# Antibody mutations against an Imm45 family immunity protein

The target, an Imm45 family immunity protein from Acinetobacter rudis: MWQLLEECERDLVWSGTVLRIFIKHKTEFYYTDQIVDLMFFNNPFCDYGSIGLIMISGAKAGYVELMFPPEAYGLDTLYAIQKSWLVDNLHEHLHLDKANDKVFIKDNISVLPFI

The starting antibody's heavy and light variable domains: VH: QVQLQQSDAELVKPGASVKISCKASGYTSTYPILHWVKQKPEQGLEWIGYISLSLGDTKYNEKFKGKATLTADKSSSTAYMQLNSLTSEDSAVYFCKMHLSHYWGQGTTLTVSS VL: DIVMTQSQKFMSTSLGNRVSVTCKASQNVRNLVAWFQQKPGQSPKTLIYSASTRQSGVPDRFTGSGSGTDFTLTINNVQSEDLAEYFCQQYITFQETFGGGTKLEIK

Co-folded model of the target and the binder:
């Protein structure tokens, strides 16, 4: 179930979590009404700072958009990002308009079994 | 291949301090983290803390704050653990371990004896 | 602190048998569990990380399974060199915690 990022009850965001962002207005980075889908992923080649966001839709699918800075991480784990940090800082790091762009969060991507 | 080479065994008197080293090589991680772990004979393993080799950031088990001090020399890829005010309870084997590669050092035996 | 419990302190088996070592976490640790082997007088050797991923160079007779709170290390076709103590470890928190160990003896 999709929730607004600032309204969800979690304190920490783990790898596999998905963001859907609704862009309101054209900028140098986005077009009007663009939908941006990203997933939290873990880089297996970094001991510290291993969590990032990867594009999972559109022409940039498969490209890393952000590696989280140290201050974004949970206070007692290397494997999760503070929801509060995302609420306060994500817009700046992704070049979003905090007043108009909406960020939704969902715990998992569902995958279909091979049949 | 990751290798962690620890300094030689130490025999010290109560009240002294000791500095144990762990030199890392062959790692490919961008921001390597080294953990320190204590093992006493017939007892469990205890996490002491970690240090980022590149950034110098540390985290400590509260039990070891004031006992252990973690430092690193980035140019030599070497982490150090200083243990202060030694008592017989500090006699143990101390391991370093690299975080994501999960490789362990060979261990450094510390014997605190009067 | 997250407590990792290995309820079996000793296990005895014969060559070629299959054994399973269990580990329970006091709270959800997702898949952030490692298993390591320690032979007398030696340093630990990690066998499994991420609950089920074998470390490089580890024989495929070692398998890991589980997620959340219940984890199992399975040793198939037990060999004489598998005489050791086996530990689980969680690393979801900075403060890593370890199981008490399971000593495997071979008859």
């Amino acid at each position: 179930m999709w929730q607004l990022l600032e309204e969800c009850e979690r304190d920490l965001v783990w790898s596999g979590t998905v963001l859907r962002i609704f862009i309101k207005h054209k900028t140098e980075f986005y077009y009007t009404d663009q939908i941006v889908d990203l997933m939290f992923f873990n880089n297996p080649f970094c001991d510290y700072g291993s969590i990032g966001l990867i594009m999972i839709s559109g022409a940039k699918a498969g490209y890393v958009e952000l590696m989280f800075p140290p201050e974004a991480y949970g206070l007692d784990t290397l494997y999760a990002i503070q929801k509060s940090w995302l609420v306060d800082n994500l817009h700046e790091h992704l070049h979003l308009d905090k007043a108009n762009d909406k960020v939704f969060i969902k715990d998992n991507i569902s995958v279909l079994p091979f049949i | 291949q990751v290798q962690l080479q620890q300094s030689d065994a130490e025999l010290v008197k109560p009240g002294a301090s000791v500095k144990i080293s762990c030199k890392a090589s062959g790692y490919t991680s961008t921001y390597p983290i080294l953990h320190w772990v204590k093992q006493k004979p017939e007892q469990g393993l205890e996490w002491i803390g970690y240090i980022s080799l590149s950034l110098g950031d540390t985290k400590y088990n509260e039990k070891f704050k004031g006992k252990a001090t973690l430092t690193a020399d980035k140019s030599s890829s070497t982490a150090y653990m200083q243990l202060n005010s030694l008592t017989s309870e500090d006699s143990a084997v101390y391991f370093c371990k690299m975080h994501l590669s999960h490789y362990w050092g060979q261990g450094t035996t510390l014997t605190v004896s009067s | 602190d997250i407590v990792m419990t290995q309820s079996q302190k000793f296990m005895s088996t014969s060559l070629g048998n299959r054994v399973s070592v269990t580990c329970k976490a006091s709270q959800n640790v997702r898949n952030l569990v490692a298993w390591f082997q320690q032979k007398p007088g030696q340093s630990p050797k990690t066998l499994i990380y991420s609950a089920s991923t074998r470390q490089s160079g580890v024989p495929d007779r070692f398998t890991g399974s589980g997620s959340g709170t219940d984890f199992t290390l399975t040793i198939n076709n037990v060999q004489s060199e598998d005489l050791a103590e086996y530990f689980c470890q969680q690393y979801i928190t900075f403060q890593e915690t370890f199981g008490g160990g399971t000593k495997l003896e071979i008859k």

The site is built from target loops. The heavy chain covers the stretch from P44 to Y48, the light chain meets W14, and the two share L75 to Y79. Antibody residues are always marked heavy or light and are numbered sequentially along each chain. All structures and binding effects here come from computation, not measurement.

## 1. Heavy position 52

Is S to V at heavy position 52, in CDR-H2, harmful or helpful to the complex?

Helpful, by prediction. The serine has no lasting contact with the target, whereas valine packs against target Y48. Its branched, nonpolar side chain probably suits the aromatic ring. This variant becomes the best design so far.

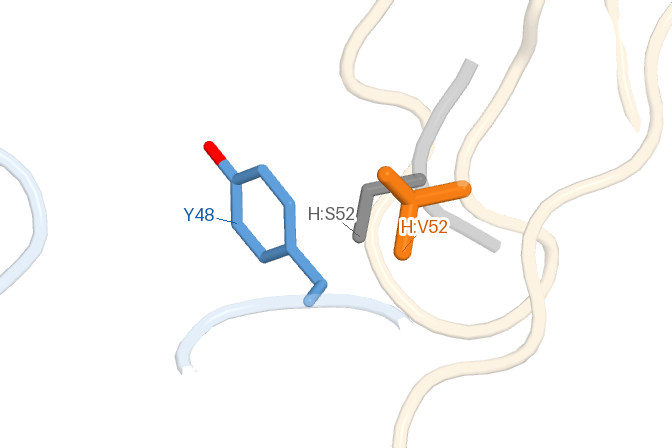
S to V at heavy position 52 beside target Y48, with the old side chain gray, the new one orange and target residues blue. Here and below, any dashes link polar atoms that lie close in one sampled model; the description keeps to bonds found in a majority of the models.

## 2. Heavy positions 29 and 31, light position 92

Do S to R at heavy position 29, Y to F at heavy position 31 and I to H at light position 92 hurt binding?

No, predicted binding is essentially unchanged. Heavy R29 trades a hydrogen bond to target D47 for a salt bridge and reaches P44 and F45. Heavy F31 adds a backbone bond to target Y48, and light H92 keeps the contacts with W14 and T77. Losses elsewhere, including heavy L100's backbone bond to D47, may offset the gains. The mutations are not kept.

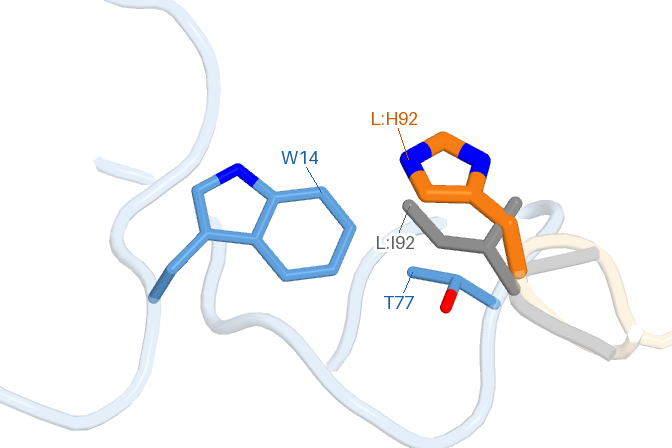
I to H at light position 92, with target W14 and T77.

## 3. Heavy positions 29, 30 and 33

Do S to F at heavy position 29, T to G at heavy position 30 and I to Y at heavy position 33 disrupt association?

Yes, severely, in the prediction, and the variant is dropped. No reliable bound arrangement emerges. These CDR-H1 residues previously engaged target F45, D47, Y48 and L78. Added bulk or a looser backbone could be responsible, but the mutations cannot be separated.

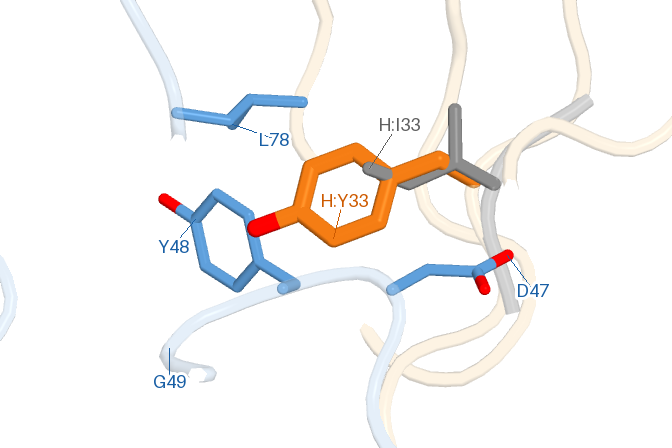
I to Y at heavy position 33, laid onto the earlier design's pose, with target D47, Y48, G49 and L78.

## 4. Heavy position 33

What happens to binding with I to F at heavy position 33?

It likely goes down. Like isoleucine, phenylalanine bonds to target D47 through its backbone and packs against D47, Y48 and L78. However, heavy Y50 loses L78, and heavy V52 and L55 lose Y48. The larger ring may push these neighbors away from the target. Isoleucine stays.

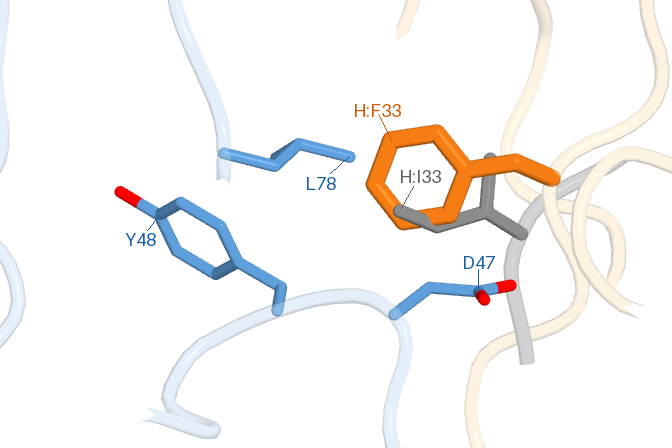
I to F at heavy position 33, with target D47, Y48 and L78.

## 5. Heavy position 57

Is D to N at heavy position 57 harmful or helpful to the complex?

Neither; it is predicted to be roughly neutral. Both side chains hydrogen-bond to target Y48, so this CDR-H2 contact seems not to need a negative charge. Aspartate stays.

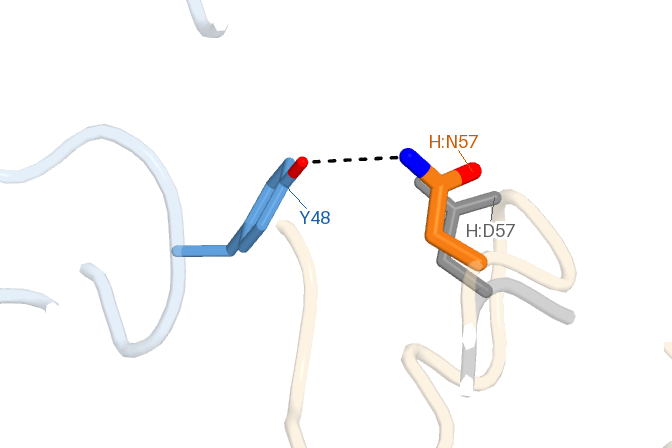
D to N at heavy position 57, with target Y48.

## 6. Heavy position 28

Does T to A at heavy position 28 hurt binding?

No, computed binding is about the same. The threonine only grazes target F45, so there is probably little to lose. Alanine makes no lasting contact, while heavy S29 gains a hydrogen bond to the target D47 backbone. The mutation is set aside.

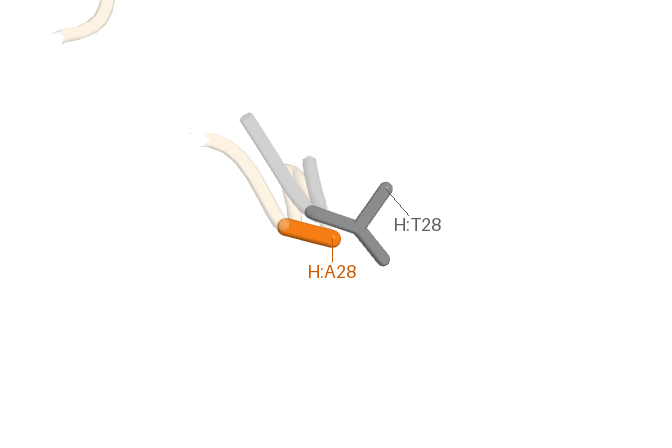
T to A at heavy position 28, with no target residue close enough to be drawn.

## 7. Heavy position 57, light positions 30 and 94

Do D to G at heavy position 57, R to I at light position 30 and F to H at light position 94 disrupt association?

Yes, modelled association is badly disrupted, with no dependable placement of the antibody. The original residues held separate parts of the target: heavy D57 at Y48, light R30 at W14 and S15, and light F94 along L75 to L78. Any of these changes could matter, and none is kept.

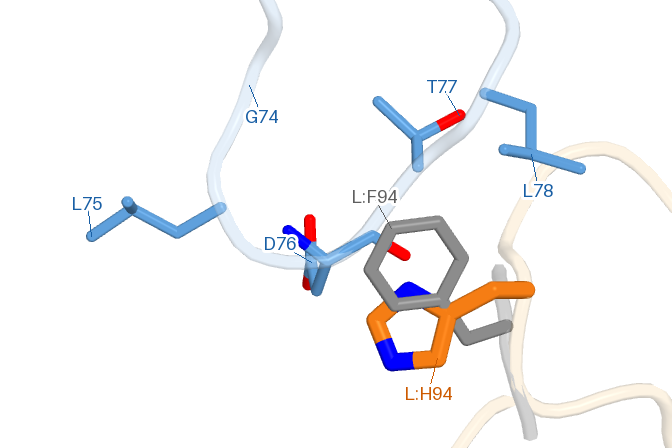
F to H at light position 94, laid onto the earlier design's pose, with target G74 through L78.

## 8. Heavy positions 31 and 100, light position 94

What happens to binding with Y to N at heavy position 31, L to K at heavy position 100 and F to L at light position 94?

It likely goes up a great deal. In CDR-H3, heavy L100 packed against target C46 and D47. Lysine keeps the backbone bond to D47, packs against P44, D47 and Y79, and adds hydrogen bonds to N42, S50 and the backbones of N43 and C46. Its long chain and amino tip seem well matched to this oxygen-rich patch.

Heavy N31 still packs against target Y48 and now also bonds to its backbone. Light L94 gives up target L75 but holds D76, T77 and L78. No mutation can take sole credit, and all three enter the best design so far.

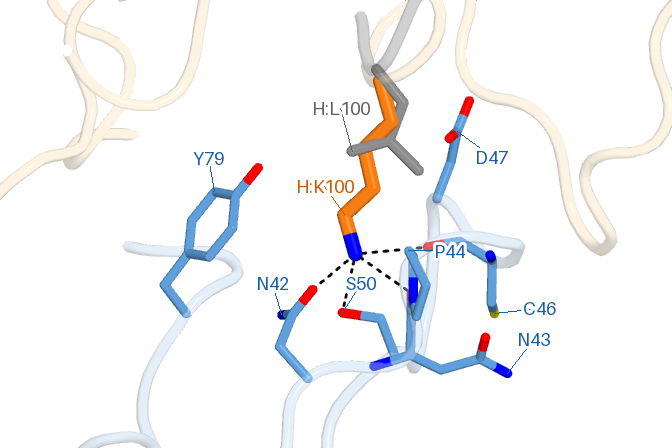
L to K at heavy position 100, with target N42, N43, P44, C46, D47, S50 and Y79.

## 9. Light position 93

Is T to F at light position 93 harmful or helpful to the complex?

Very harmful, by prediction, leaving no trustworthy model of the complex. This CDR-L3 threonine only brushes target D76, but it lies between light I92 and L94, which both bond to that target loop. A large ring may crowd the loop or distort CDR-L3. Threonine stays.

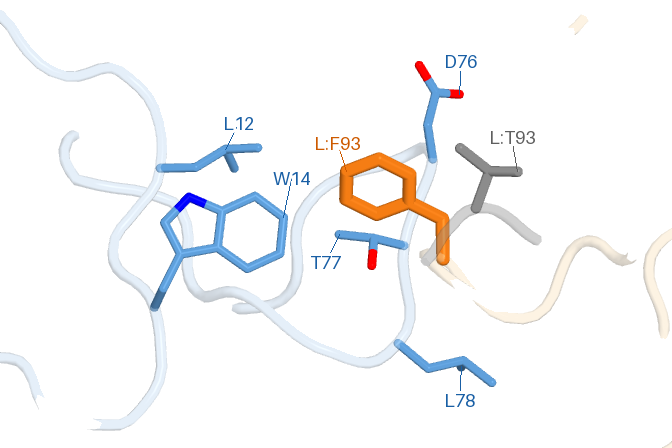
T to F at light position 93, laid onto the earlier design's pose, with target L12, W14, D76, T77 and L78.

## 10. Heavy positions 32, 52 and 100

Do P to K at heavy position 32, V to T at heavy position 52 and K to L at heavy position 100 hurt binding?

Yes, predicted binding falls sharply, and the variant is dropped. Heavy L100 loses the lysine's bonds to target N42, N43, C46 and S50. Heavy T52 still packs against Y48, and heavy K32, like the proline, makes only glancing contact. CDR-H1 also rearranges its contacts, with heavy T30 losing backbone bonds to F45 and D47. Removing the lysine or the rigid proline could each contribute.

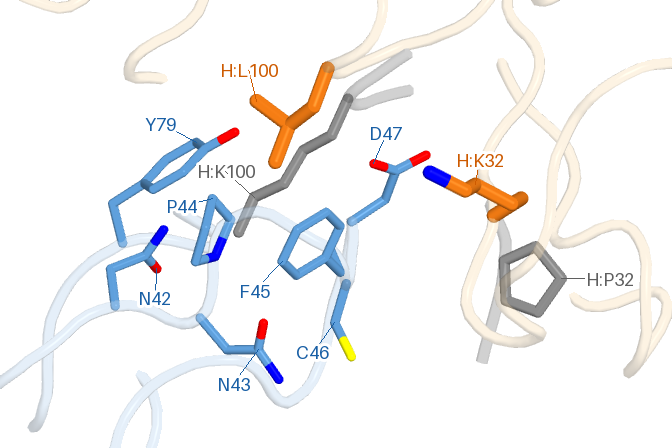
K to L at heavy position 100 and P to K at heavy position 32, with target N42 through D47 and Y79.

## 11. Light position 94

Does L to E at light position 94 disrupt association?

Yes, strongly, according to the prediction. Glutamate retains leucine's backbone bond to target D76 and its packing along D76 to L78, while heavy T30 loses a bond to D47 and heavy Y50 loses L78. The contacts alone hardly explain so large a drop. A negative charge beside acidic D76 and nonpolar L78 is a plausible cause. Leucine stays.

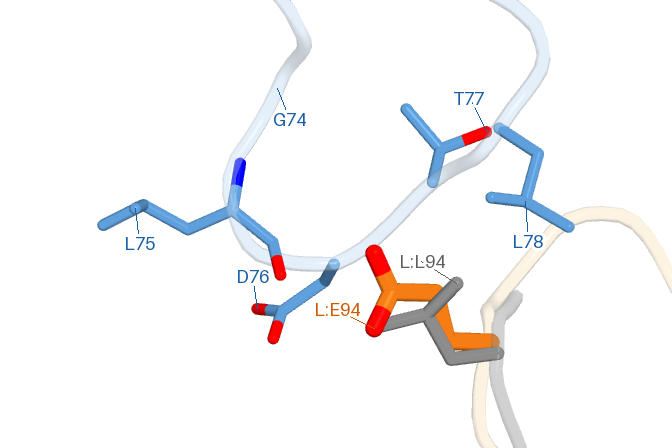
L to E at light position 94, with target G74 through L78.

## 12. Heavy positions 30 and 33

What happens to binding with T to I at heavy position 30 and I to V at heavy position 33?

It likely stays put. Heavy I30 keeps the backbone bonds to target F45 and D47 and adds packing against C46. The shorter heavy V33 holds D47 and Y48 but no longer reaches L78. The effects may cancel or may both be small, and neither mutation is kept.

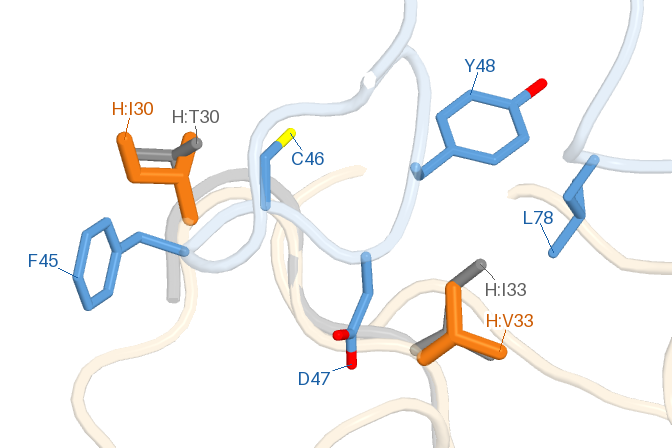
T to I at heavy position 30 and I to V at heavy position 33, with target F45 through Y48 and L78.

## 13. Heavy positions 50 and 55

Are Y to F at heavy position 50 and L to Q at heavy position 55 harmful or helpful to the complex?

Helpful, as modelled. Both CDR-H2 positions keep their target partners, L78 for heavy F50 and Y48 for heavy Q55, and light T93 now packs against D76. These contacts reveal little about the gain, though removing a hydroxyl near nonpolar L78 may help. The pair joins the best design so far.

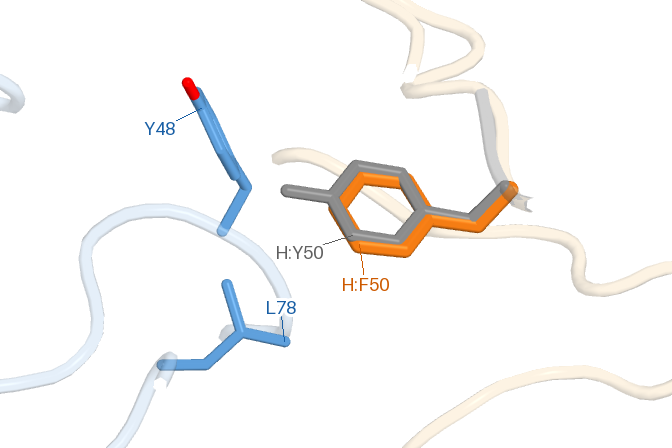
Y to F at heavy position 50, with target Y48 and L78.

## 14. Heavy positions 30, 52 and 100

Do T to K at heavy position 30, V to S at heavy position 52 and K to N at heavy position 100 hurt binding?

Yes, binding is expected to weaken. Heavy N100 bonds to target P44, C46, D47 and Y79 but misses N42, N43 and S50. Heavy S52 only skims Y48, while heavy K30 keeps its backbone bonds to F45 and D47 and packs against C46. The shorter side chains at heavy positions 52 and 100 are plausible causes. The variant is dropped.

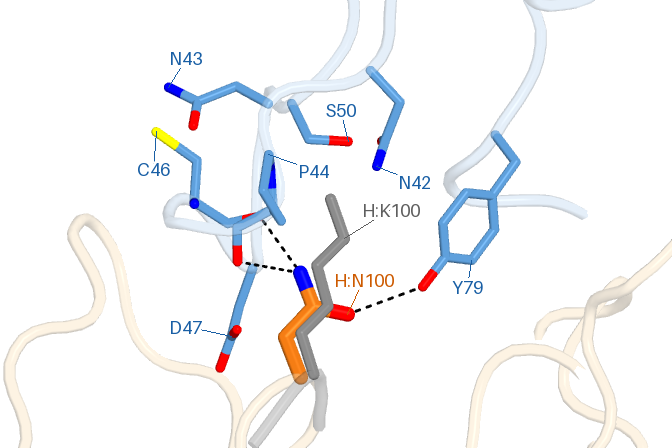
K to N at heavy position 100, with target N42, N43, P44, C46, D47, S50 and Y79.

## 15. Heavy positions 31 and 100, light position 30

Do N to H at heavy position 31, K to R at heavy position 100 and R to K at light position 30 disrupt association?

Yes, the predicted loss is large, and no convincing bound arrangement is found. Arginine keeps the charge, but its broad tip may not fit where lysine bonded to target N42 and S50. Disturbing heavy N31 at Y48 or light R30 at W14 could also be responsible. None is kept.

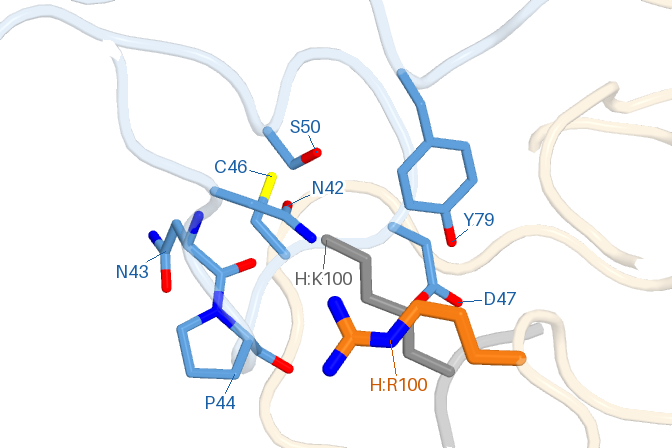
K to R at heavy position 100, laid onto the earlier design's pose, with target N42, N43, P44, C46, D47, S50 and Y79.

## The resulting design and what the target favors

Variant 13 is the best overall, with a confidently modelled interface and far better predicted binding than the start. It carries heavy N31, F50, V52, Q55 and K100, plus light L94.

Its sequence: VH: QVQLQQSDAELVKPGASVKISCKASGYTSTNPILHWVKQKPEQGLEWIGFIVLSQGDTKYNEKFKGKATLTADKSSSTAYMQLNSLTSEDSAVYFCKMHKSHYWGQGTTLTVSS VL: DIVMTQSQKFMSTSLGNRVSVTCKASQNVRNLVAWFQQKPGQSPKTLIYSASTRQSGVPDRFTGSGSGTDFTLTINNVQSEDLAEYFCQQYITLQETFGGGTKLEIK

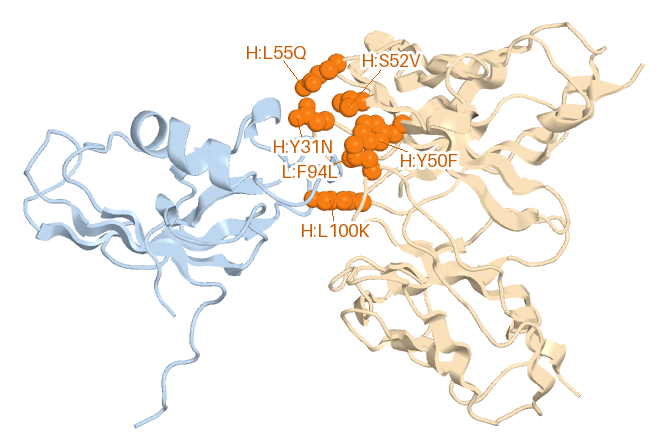
The whole final complex, with the target pale blue, the antibody pale orange and side chains that differ from the start as orange spheres.

The predictions favor lysine at heavy position 100, reaching target N42, S50 and the nearby backbone, although it is never changed alone. Around target Y48, they favor valine at heavy position 52, a medium-sized aliphatic residue at 33 and a hydrogen-bonding aspartate or asparagine at 57. Heavy T30 and N31 bond to the target backbone, and heavy N31, F50 and Q55 have support only in combination with other mutations.

Along target D76 to L78, the predictions favor a nonpolar residue such as leucine at light position 94, with a small neighbor at 93. Heavy H99 and light L32 and Y91 contact target Y79 but are never varied, and light R30 and I92 cover W14. The clearest things to avoid are a large aromatic ring at heavy position 33 or light position 93, and a negative charge at light position 94.